User: The target is a four helix bundle protein from Bacteroidota: MFDFEKLDVYKKAKTFNSRIRDLLKTTKLDTSTNDQLRRAAFSIVLNLAEGSGRFTKPDRRNFYIISRSSIFECIAILDVLKDESLIEEKEFSEFYNQADELSRMLFTMIKNLQQ

The starting antibody Fv, numbered sequentially along each chain, is: VH: QVQLQESGAELVRPGASVKLSCKASGYDYIFPRINWVKQRPGQGLEWIGNIYIRVGYTNYNQKFKDKATLTVDKSSNTAYIQLSSPTSEDSAVYYCTRLVEVYYYWGQGTTLTVSA VL: DIQLTQSPALMSASPGEKVTMTCSASSSVSFFYWYQQKPRSSPKPWIYLASNLASGVPARFSGSGSGTSYSLTISSMEAEDAATYYCQQDSFSSWTFGGGTKLELK

The predicted pose of the binder on its target:
């Protein structure tokens, strides 16, 4: 079992991604938007895992920054979908809460790697 | 920089609805969230709940679910806590808090007194 | 939800004495904090993310722990350290505070 698989943040990132994939199964979106959201959500997980395998702190930190930025991309896309009434405000707000938790965990990890 | 402006001390009769405010200033562009904490005289800290200012999403301590209602005014960056049917047990200091980078900034507290 | 148990509830220490207080959680926590509170004052951030000192906190303080077990240590007690210390966890959907440890000067 890889070290990153034991991380609480990794488990929560996978749960977030799974919820995005469930949304994509039940929400009719154009192909471009579907792909964009799917890639952004998966990028959270993949960059977290890749950062955990990096040898140096600066490399690791950079992957965690990319992972965290992908959270914001997901929220921006979901916000647009909410404005277009393609998802409900309650559903958007629930993703918003999960994204805040993930973003805060990654921010702490990034801050701990600044030195 | 980041400030929290809480409403002033309040004295209310039992049953009279009361609403306390917490205005956040300074820039916070991530996920602005206000947490509310209750402390009775000589007692510990109790988390009431939180609210995300931009979306109005709330999380409540189950103990306070029927006592407290958290709301926001997004345009003024102000969070509110409304206490229903106050009793003497609601007499306490109420704090609001917000996350600044890595730890929480606390207001000075608002004293609520519910006189019999 | 996660319960936090602080021990001891009350303790005293002489100047120069080493002080250790503990906080245990019913399940693993991600974000863990300590606060210092003196009478008639708001809680002050003291230790953030289990082991980092907040701004202005004297170097004689340290925090340690992970998972379900956390501690706050004062290497050498000073009069100004007399206060109540609270532990806190943050799971974003809820917070939990410990019951507090009141530290008195002996």
């Amino acid at each position: 079992m890889f070290d990153f698989e034991k991380l609480d943040v990794y488990k929560k990132a996978k749960t977030f991604n799974s919820r995005i994939r469930d949304l994509l199964k039940t929400t009719k979106l154009d192909t471009s938007t579907n792909d964009q959201l799917r890639r952004a959500a998966f990028s959270i997980v993949l960059n977290l895992a890749e950062g955990s395998g990096r040898f140096t702190k600066p490399d690791r930190r950079n992957f965690y920054i990319i992972s965290r930025s992908s959270i914001f991309e997901c929220i921006a896309i979901l916000d647009v979908l909410k404005d277009e009434s393609l998802i409900e405000e309650k559903e958007f707000s629930e993703f918003y809460n999960q994204a805040d938790e993930l973003s805060r965990m990654l921010f702490t990890m990034i801050k701990n790697l600044q030195q | 920089q980041v400030q929290l402006q809480e409403s002033g001390a309040e004295l209310v009769r039992p049953g009279a609805s009361v609403k306390l405010s917490c205005k956040a200033s300074g820039y916070d562009y991530i996920f602005p969230r206000i947490n509310w904490v209750k402390q009775r005289p000589g007692q510990g800290l109790e988390w009431i709940g939180n609210i995300y200012i931009r979306v109005g999403y709330t999380n409540y301590n189950q103990k306070f679910k029927d006592k407290a209602t958290l709301t926001v005014d997004k345009s003024s960056n102000t969070a509110y806590i409304q206490l229903s049917s106050p009793t003497s047990e609601d007499s306490a200091v109420y704090y609001c808090t917000r996350l600044v980078e890595v730890y929480y900034y606390w207001g000075q507290g608002t004293t609520l007194t519910v006189s019999a | 939800d996660i319960q936090l148990t602080q021990s001891p509830a009350l303790m005293s220490a002489s100047p120069g004495e080493k002080v250790t207080m503990t906080c245990s959680a019913s399940s693993s926590v991600s974000f863990f904090y300590w606060y210092q509170q003196k009478p008639r004052s708001s809680p002050k951030p003291w230790i953030y993310l289990a082991s980092n000192l907040a701004s202005g906190v004297p170097a004689r303080f340290s925090g340690s722990g992970s998972g379900t077990s956390y501690s706050l240590t004062i290497s050498s007690m000073e009069a100004e350290d007399a206060a109540t210390y609270y532990c806190q966890q943050d799971s974003f959907s809820s917070w939990t505070f410990g019951g507090g440890t009141k530290l008195e000067l002996k």

Expert: All structures and binding outcomes here are computational estimates, and none has been measured.

User: What does changing VH arginine 54 to proline do?

Expert: Predicted affinity falls. VH Arg54 in CDR-H2 forms a salt bridge with target Asp79, which proline cannot make. The mutant has no reliable pose, so the lost charge and a constrained backbone are only possible causes. The starting design remains the reference.

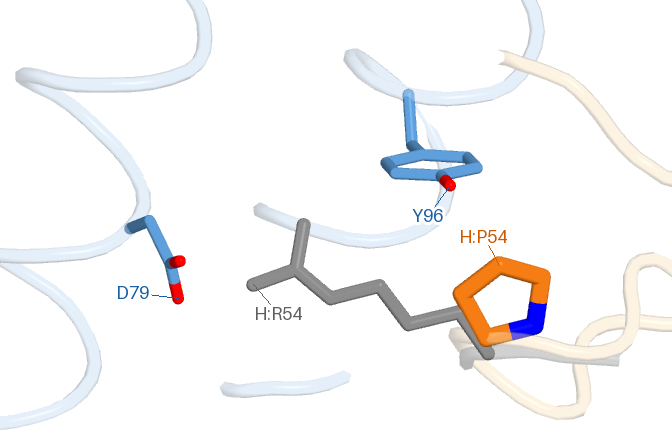
VH arginine 54 to proline is overlaid on the reference pose near target Asp79 and Tyr96, with the old side chain gray, the new one orange and target residues blue. In every panel, a dashed line is a polar contact in that particular model; only those that persist from model to model count as bonds in the text.

User: What about VH arginine 33 to tyrosine?

Expert: This mutant comes out behind in the prediction and is dropped. VH Arg33 in CDR-H1 pairs with target Asp100, though it also lies near the positive target Arg104. Tyrosine's placement is uncertain, but losing the salt bridge probably outweighs any relief from repulsion.

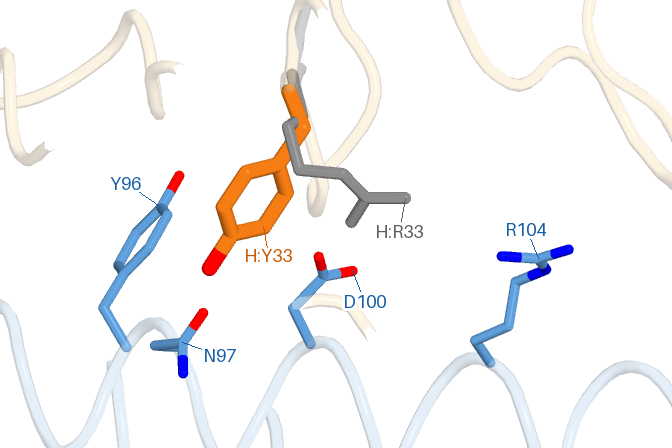
VH arginine 33 to tyrosine is overlaid on the reference pose beside target Asp100 and Arg104.

User: And VH tyrosine 57 to aspartate?

Expert: The substitution is expected to reduce affinity, so the reference stands. VH Tyr57 rests against target Ser93 and Asn97. The mutant cannot be placed with confidence, but a short, charged side chain may be costly to shield from water here.

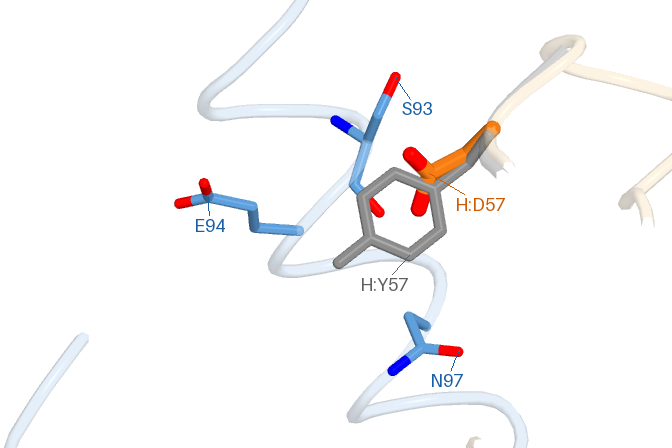
VH tyrosine 57 to aspartate is superimposed on the reference pose near target Ser93, Glu94 and Asn97.

User: How does VL serine 93 to glycine fare?

Expert: Predicted affinity rises sharply, and this mutant becomes the reference. VL Ser93 in CDR-L3 has no stable contact, and glycine only grazes target Asn97 and Glu101. The larger changes lie elsewhere. VL Ser30 gains a hydrogen bond to target Glu101, while VH Tyr57 trades its packing on target Asn97 for contact with target Phe92 and a hydrogen bond to target Glu89. Packing is also lost between VH Tyr52 and target Asn97, and between VH Val55 and target Phe92. Glycine's small size and backbone freedom may let the Fv settle differently.

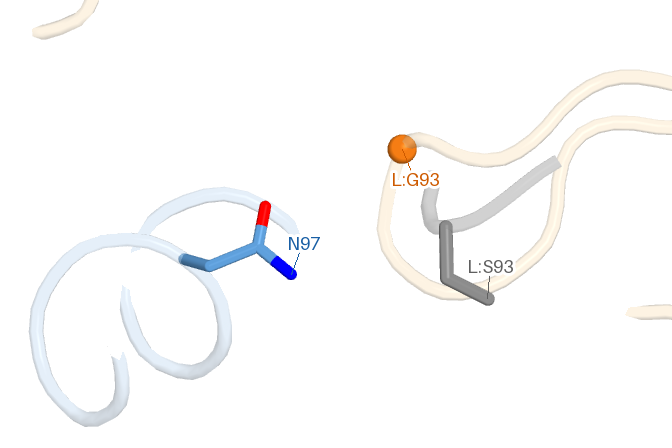
VL serine 93 to glycine is shown beside target Asn97.

User: What if VH valine 55 to alanine, VH glutamate 101 to tyrosine and VL phenylalanine 31 to leucine are combined?

Expert: Together they are predicted to impair binding severely, and none is kept. In the reference, VH Val55 touches target Tyr96, VH Glu101 lies against target Phe107 and pairs with target Lys111, and VL Phe31 covers target Glu101, Arg104 and Met105. Less packing surface and a missing charge could both matter, but the mutant has no dependable pose and the effects cannot be separated.

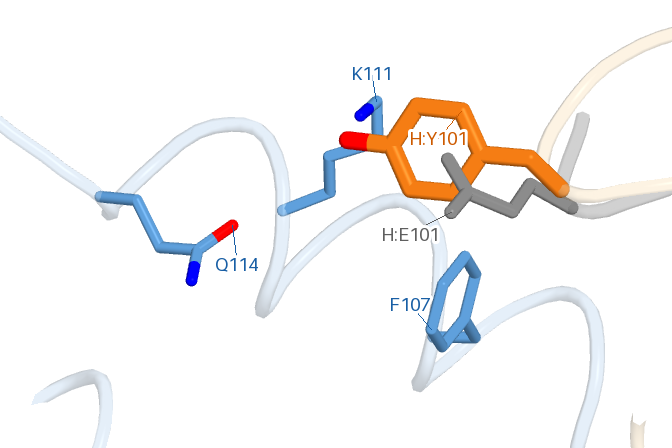
VH glutamate 101 to tyrosine is overlaid on the reference pose near target Phe107, Lys111 and Gln114.

User: What happens with VH tyrosine 57 to tryptophan?

Expert: It comes out far behind in the prediction and is discarded. Like tyrosine, tryptophan hydrogen-bonds to target Glu89 and lies against target Glu89, Phe92, Ser93 and Tyr96. However, the pose moves and VH Val55 loses contact with target Tyr96. The larger ring may keep its own partners at the expense of the surrounding fit.

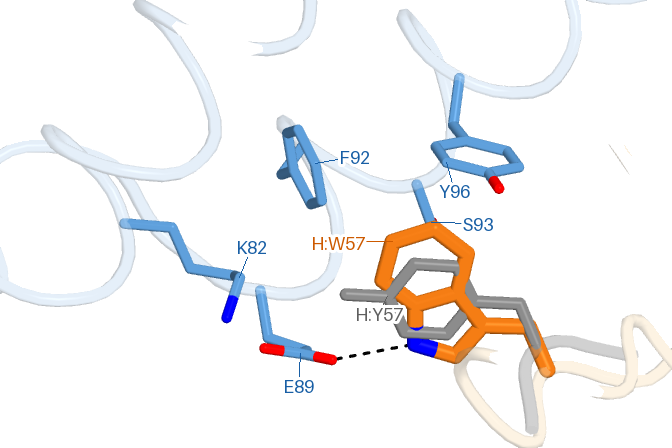
VH tyrosine 57 to tryptophan is shown with target Glu89, Phe92, Ser93 and Tyr96.

User: And VH valine 55 to tyrosine?

Expert: Predicted affinity is about the same, so the reference keeps valine. Tyrosine preserves the contact with target Tyr96, reaches target Phe92 and hydrogen-bonds to target Asp79. The contacts do not explain why these additions bring no gain.

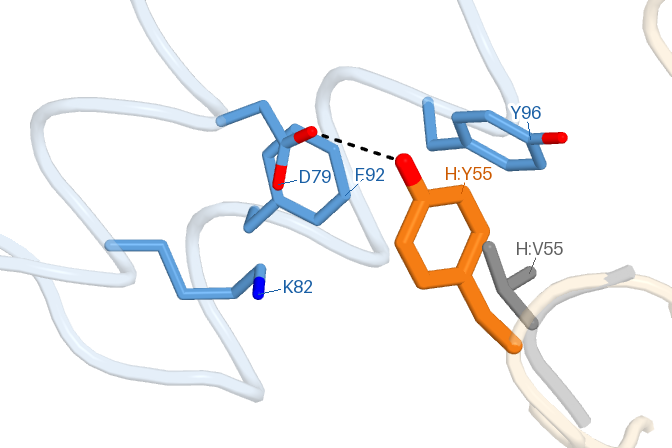
VH valine 55 to tyrosine is shown with target Asp79, Phe92 and Tyr96.

User: What about VL phenylalanine 92 to isoleucine?

Expert: The mutant comes out level in the prediction, leaving the reference unchanged. Isoleucine gives up the ring's packing against target Lys12, Gln98 and Glu101, along with a backbone hydrogen bond to target Asn97. The backbone bond to target Glu101 survives, and a new hydrogen bond from VH Asn59 to target Asn97 may offset the losses.

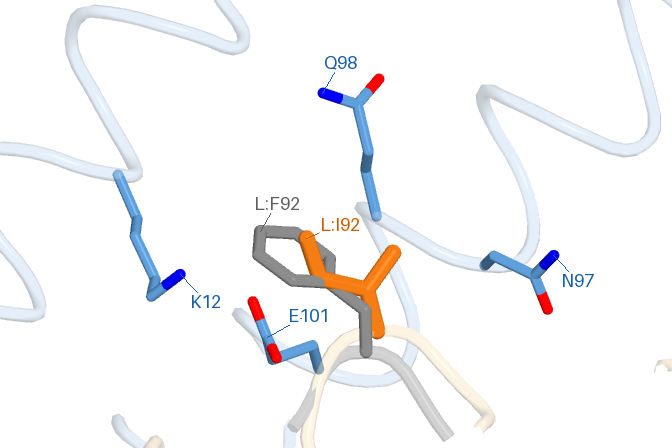
VL phenylalanine 92 to isoleucine is shown with target Lys12, Asn97, Gln98 and Glu101.

User: How about VH aspartate 28 to threonine?

Expert: It is expected to leave affinity essentially unchanged and is not adopted. Neither residue makes a lasting contact with the target, which probably explains why the charge matters little.

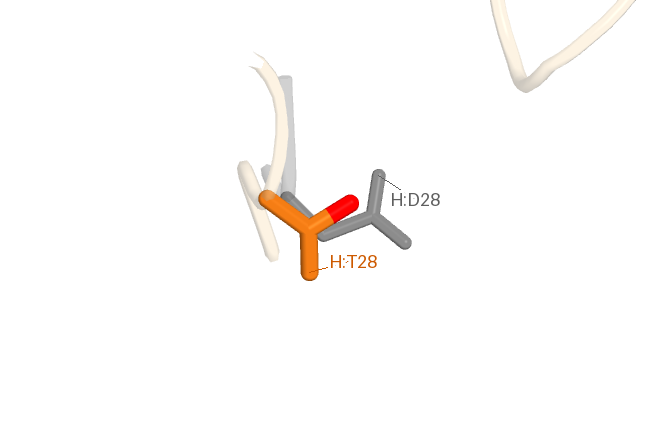
VH aspartate 28 to threonine is shown with no target residue near enough to draw.

User: What comes of combining VH tyrosine 57 to valine, VH valine 100 to isoleucine and VL phenylalanine 92 to isoleucine?

Expert: The combination is predicted to improve binding, and all three substitutions enter the reference. VH Val57 still sits against target Phe92 and Ser93 but no longer reaches target Glu89 or Tyr96. VH position 100 has no consistent contact before or after. VL Ile92 holds only target Glu101, through packing and a backbone hydrogen bond. Meanwhile, VH Asn59 gains a hydrogen bond to target Asn97, and VL Ser30 now packs against target Glu101. The VL substitution is neutral alone, which suggests that one or both VH changes contribute, but neither is isolated.

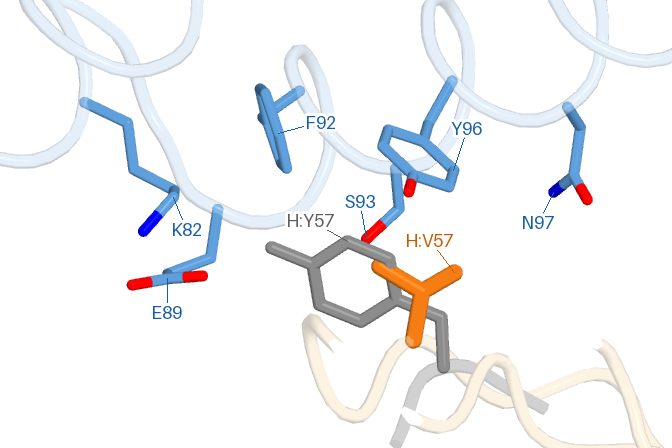
VH tyrosine 57 to valine is shown with target Glu89, Phe92, Ser93 and Tyr96.

User: And VH phenylalanine 31 to lysine with VH asparagine 59 to tyrosine and VL phenylalanine 31 to glutamine?

Expert: Predicted affinity falls steeply, so the reference holds. VH Phe31 occupies a largely hydrophobic patch formed by target Phe72, Ile75, Tyr96, Ala99, Asp100 and Ser103. VH Asn59 bonds to target Asn97, and VL Phe31 lies across target Glu101, Arg104 and Met105. Replacing both rings with polar side chains plausibly costs packing, though no trustworthy pose emerges and no single substitution can be blamed.

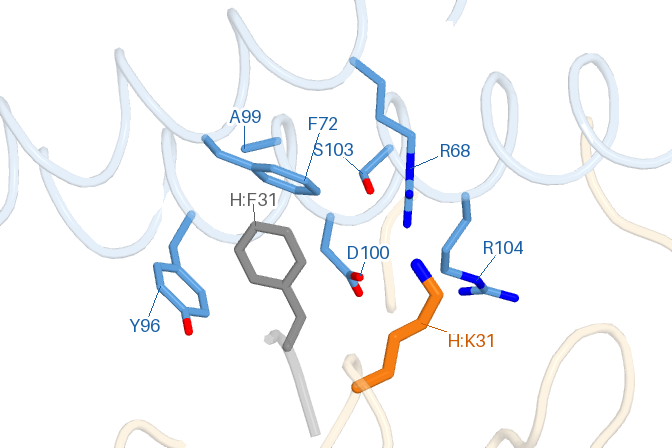
VH phenylalanine 31 to lysine is overlaid on the reference pose among target Phe72, Tyr96, Ala99 and Asp100.

User: What does VH valine 55 to tyrosine do in the current reference?

Expert: Here it is expected to reduce affinity greatly, and valine stays. Tyrosine retains valine's contacts with target Phe92 and Tyr96 and touches target Asp79, this time without a hydrogen bond. VH Tyr29 loses its hydrogen bond to target Ser103, and VH Phe31 loses contact with target Ile75. Since the same substitution is neutral in the earlier reference, tolerance for bulk here seems to depend on other residues, perhaps nearby VH position 57.

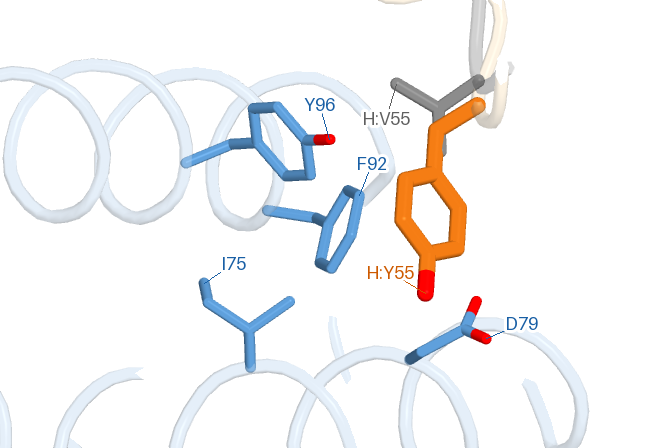
VH valine 55 to tyrosine is shown with target Ile75, Asp79, Phe92 and Tyr96.

User: How does VH phenylalanine 31 to tyrosine compare?

Expert: It is predicted to impair binding and is set aside. The ring keeps target Phe72 and Tyr96 but loses target Ile75, Ala99, Asp100 and Ser103. Although VH Val57 gains contact with target Tyr96, VH Ile30 leaves target Phe72, and the hydrogen bonds from VH Tyr29 to target Ser103 and VH Tyr104 to target Arg104 disappear. The added hydroxyl probably fits poorly in this nonpolar patch.

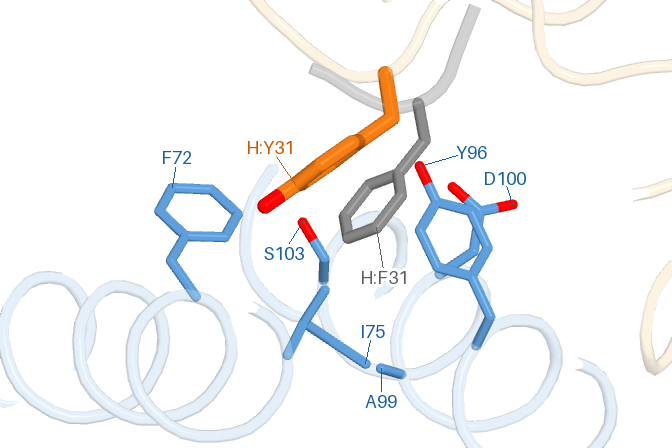
VH phenylalanine 31 to tyrosine is shown with target Phe72, Ile75, Tyr96 and Ala99.

User: What about VH arginine 33 to lysine?

Expert: This mutant comes out ahead in the prediction and becomes the reference. Lysine keeps the salt bridge with target Asp100 and remains near target Arg104, while VH Tyr29 loses its hydrogen bond to target Ser103. These contacts do not account for the gain, though lysine's smaller charged group may fit more easily.

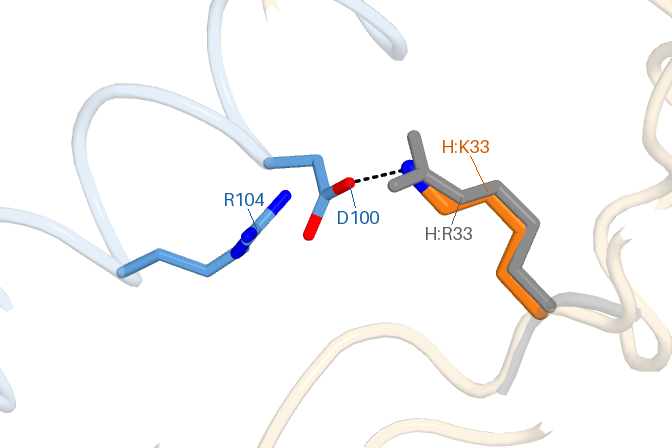
VH arginine 33 to lysine is shown with target Asp100 and Arg104.

User: And VH asparagine 59 to leucine, VH glutamate 101 to aspartate and VH tyrosine 104 to histidine together?

Expert: Predicted affinity falls by a wide margin, and the reference is retained. VH Leu59 cannot make the hydrogen bond to target Asn97, and VH His104 loses the one to target Arg104. VH Asp101 still touches target Phe107 but no longer pairs with target Lys111, perhaps because it is shorter. VH Tyr29 regains its bond to target Ser103. The lost polar contacts probably outweigh that, though their individual shares are unknown.

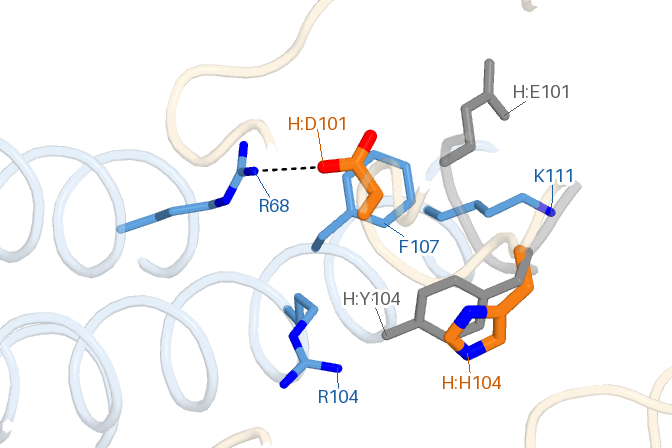
VH glutamate 101 to aspartate and VH tyrosine 104 to histidine are shown with target Arg104, Phe107 and Lys111.

User: Which design is best overall?

Expert: The design carrying VH Lys33, Val57 and Ile100 with VL Ile92 and Gly93 comes out far ahead of the start in the prediction, with a confidently modelled interface. Its sequence is: VH: QVQLQESGAELVRPGASVKLSCKASGYDYIFPKINWVKQRPGQGLEWIGNIYIRVGVTNYNQKFKDKATLTVDKSSNTAYIQLSSPTSEDSAVYYCTRLIEVYYYWGQGTTLTVSA VL: DIQLTQSPALMSASPGEKVTMTCSASSSVSFFYWYQQKPRSSPKPWIYLASNLASGVPARFSGSGSGTSYSLTISSMEAEDAATYYCQQDSIGSWTFGGGTKLELK

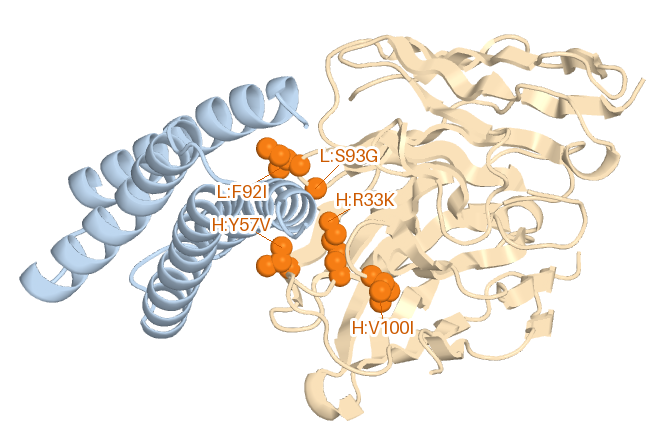
The whole final complex is shown with the target pale blue, the binder pale orange and the side chains that differ from the start as orange spheres.

User: What does this target want from a binder?

Expert: The predictions favor hydrophobic packing beside a network of charged and polar contacts. Phenylalanine at VH 31 suits the patch around target Phe72, Ile75 and Tyr96, while compact valines at VH 55 and 57 meet target Phe92. Target Asp100 takes a positive partner at VH 33, preferably lysine, and a hydrogen bond from VH Tyr52, which also joins VH Asn59 in bonding to target Asn97.

In the best model, target Arg104 is held by VL Asp90, VL Tyr33 and VH Tyr104, with VL Phe31 and VH Leu99 packed against it, and VH Glu101 pairs with target Lys111. None of these positions is varied alone, so their preferences are less certain. Near target Glu101, glycine is favored at VL 93, while VL 92 accepts phenylalanine or isoleucine.

The predictions disfavor tyrosine at VH 31 or 33, proline at VH 54, and aspartate or tryptophan at VH 57. They also argue against removing several packing or polar contacts at once, and against assuming that a bulky residue tolerated in one design, such as VH Tyr55, will suit another.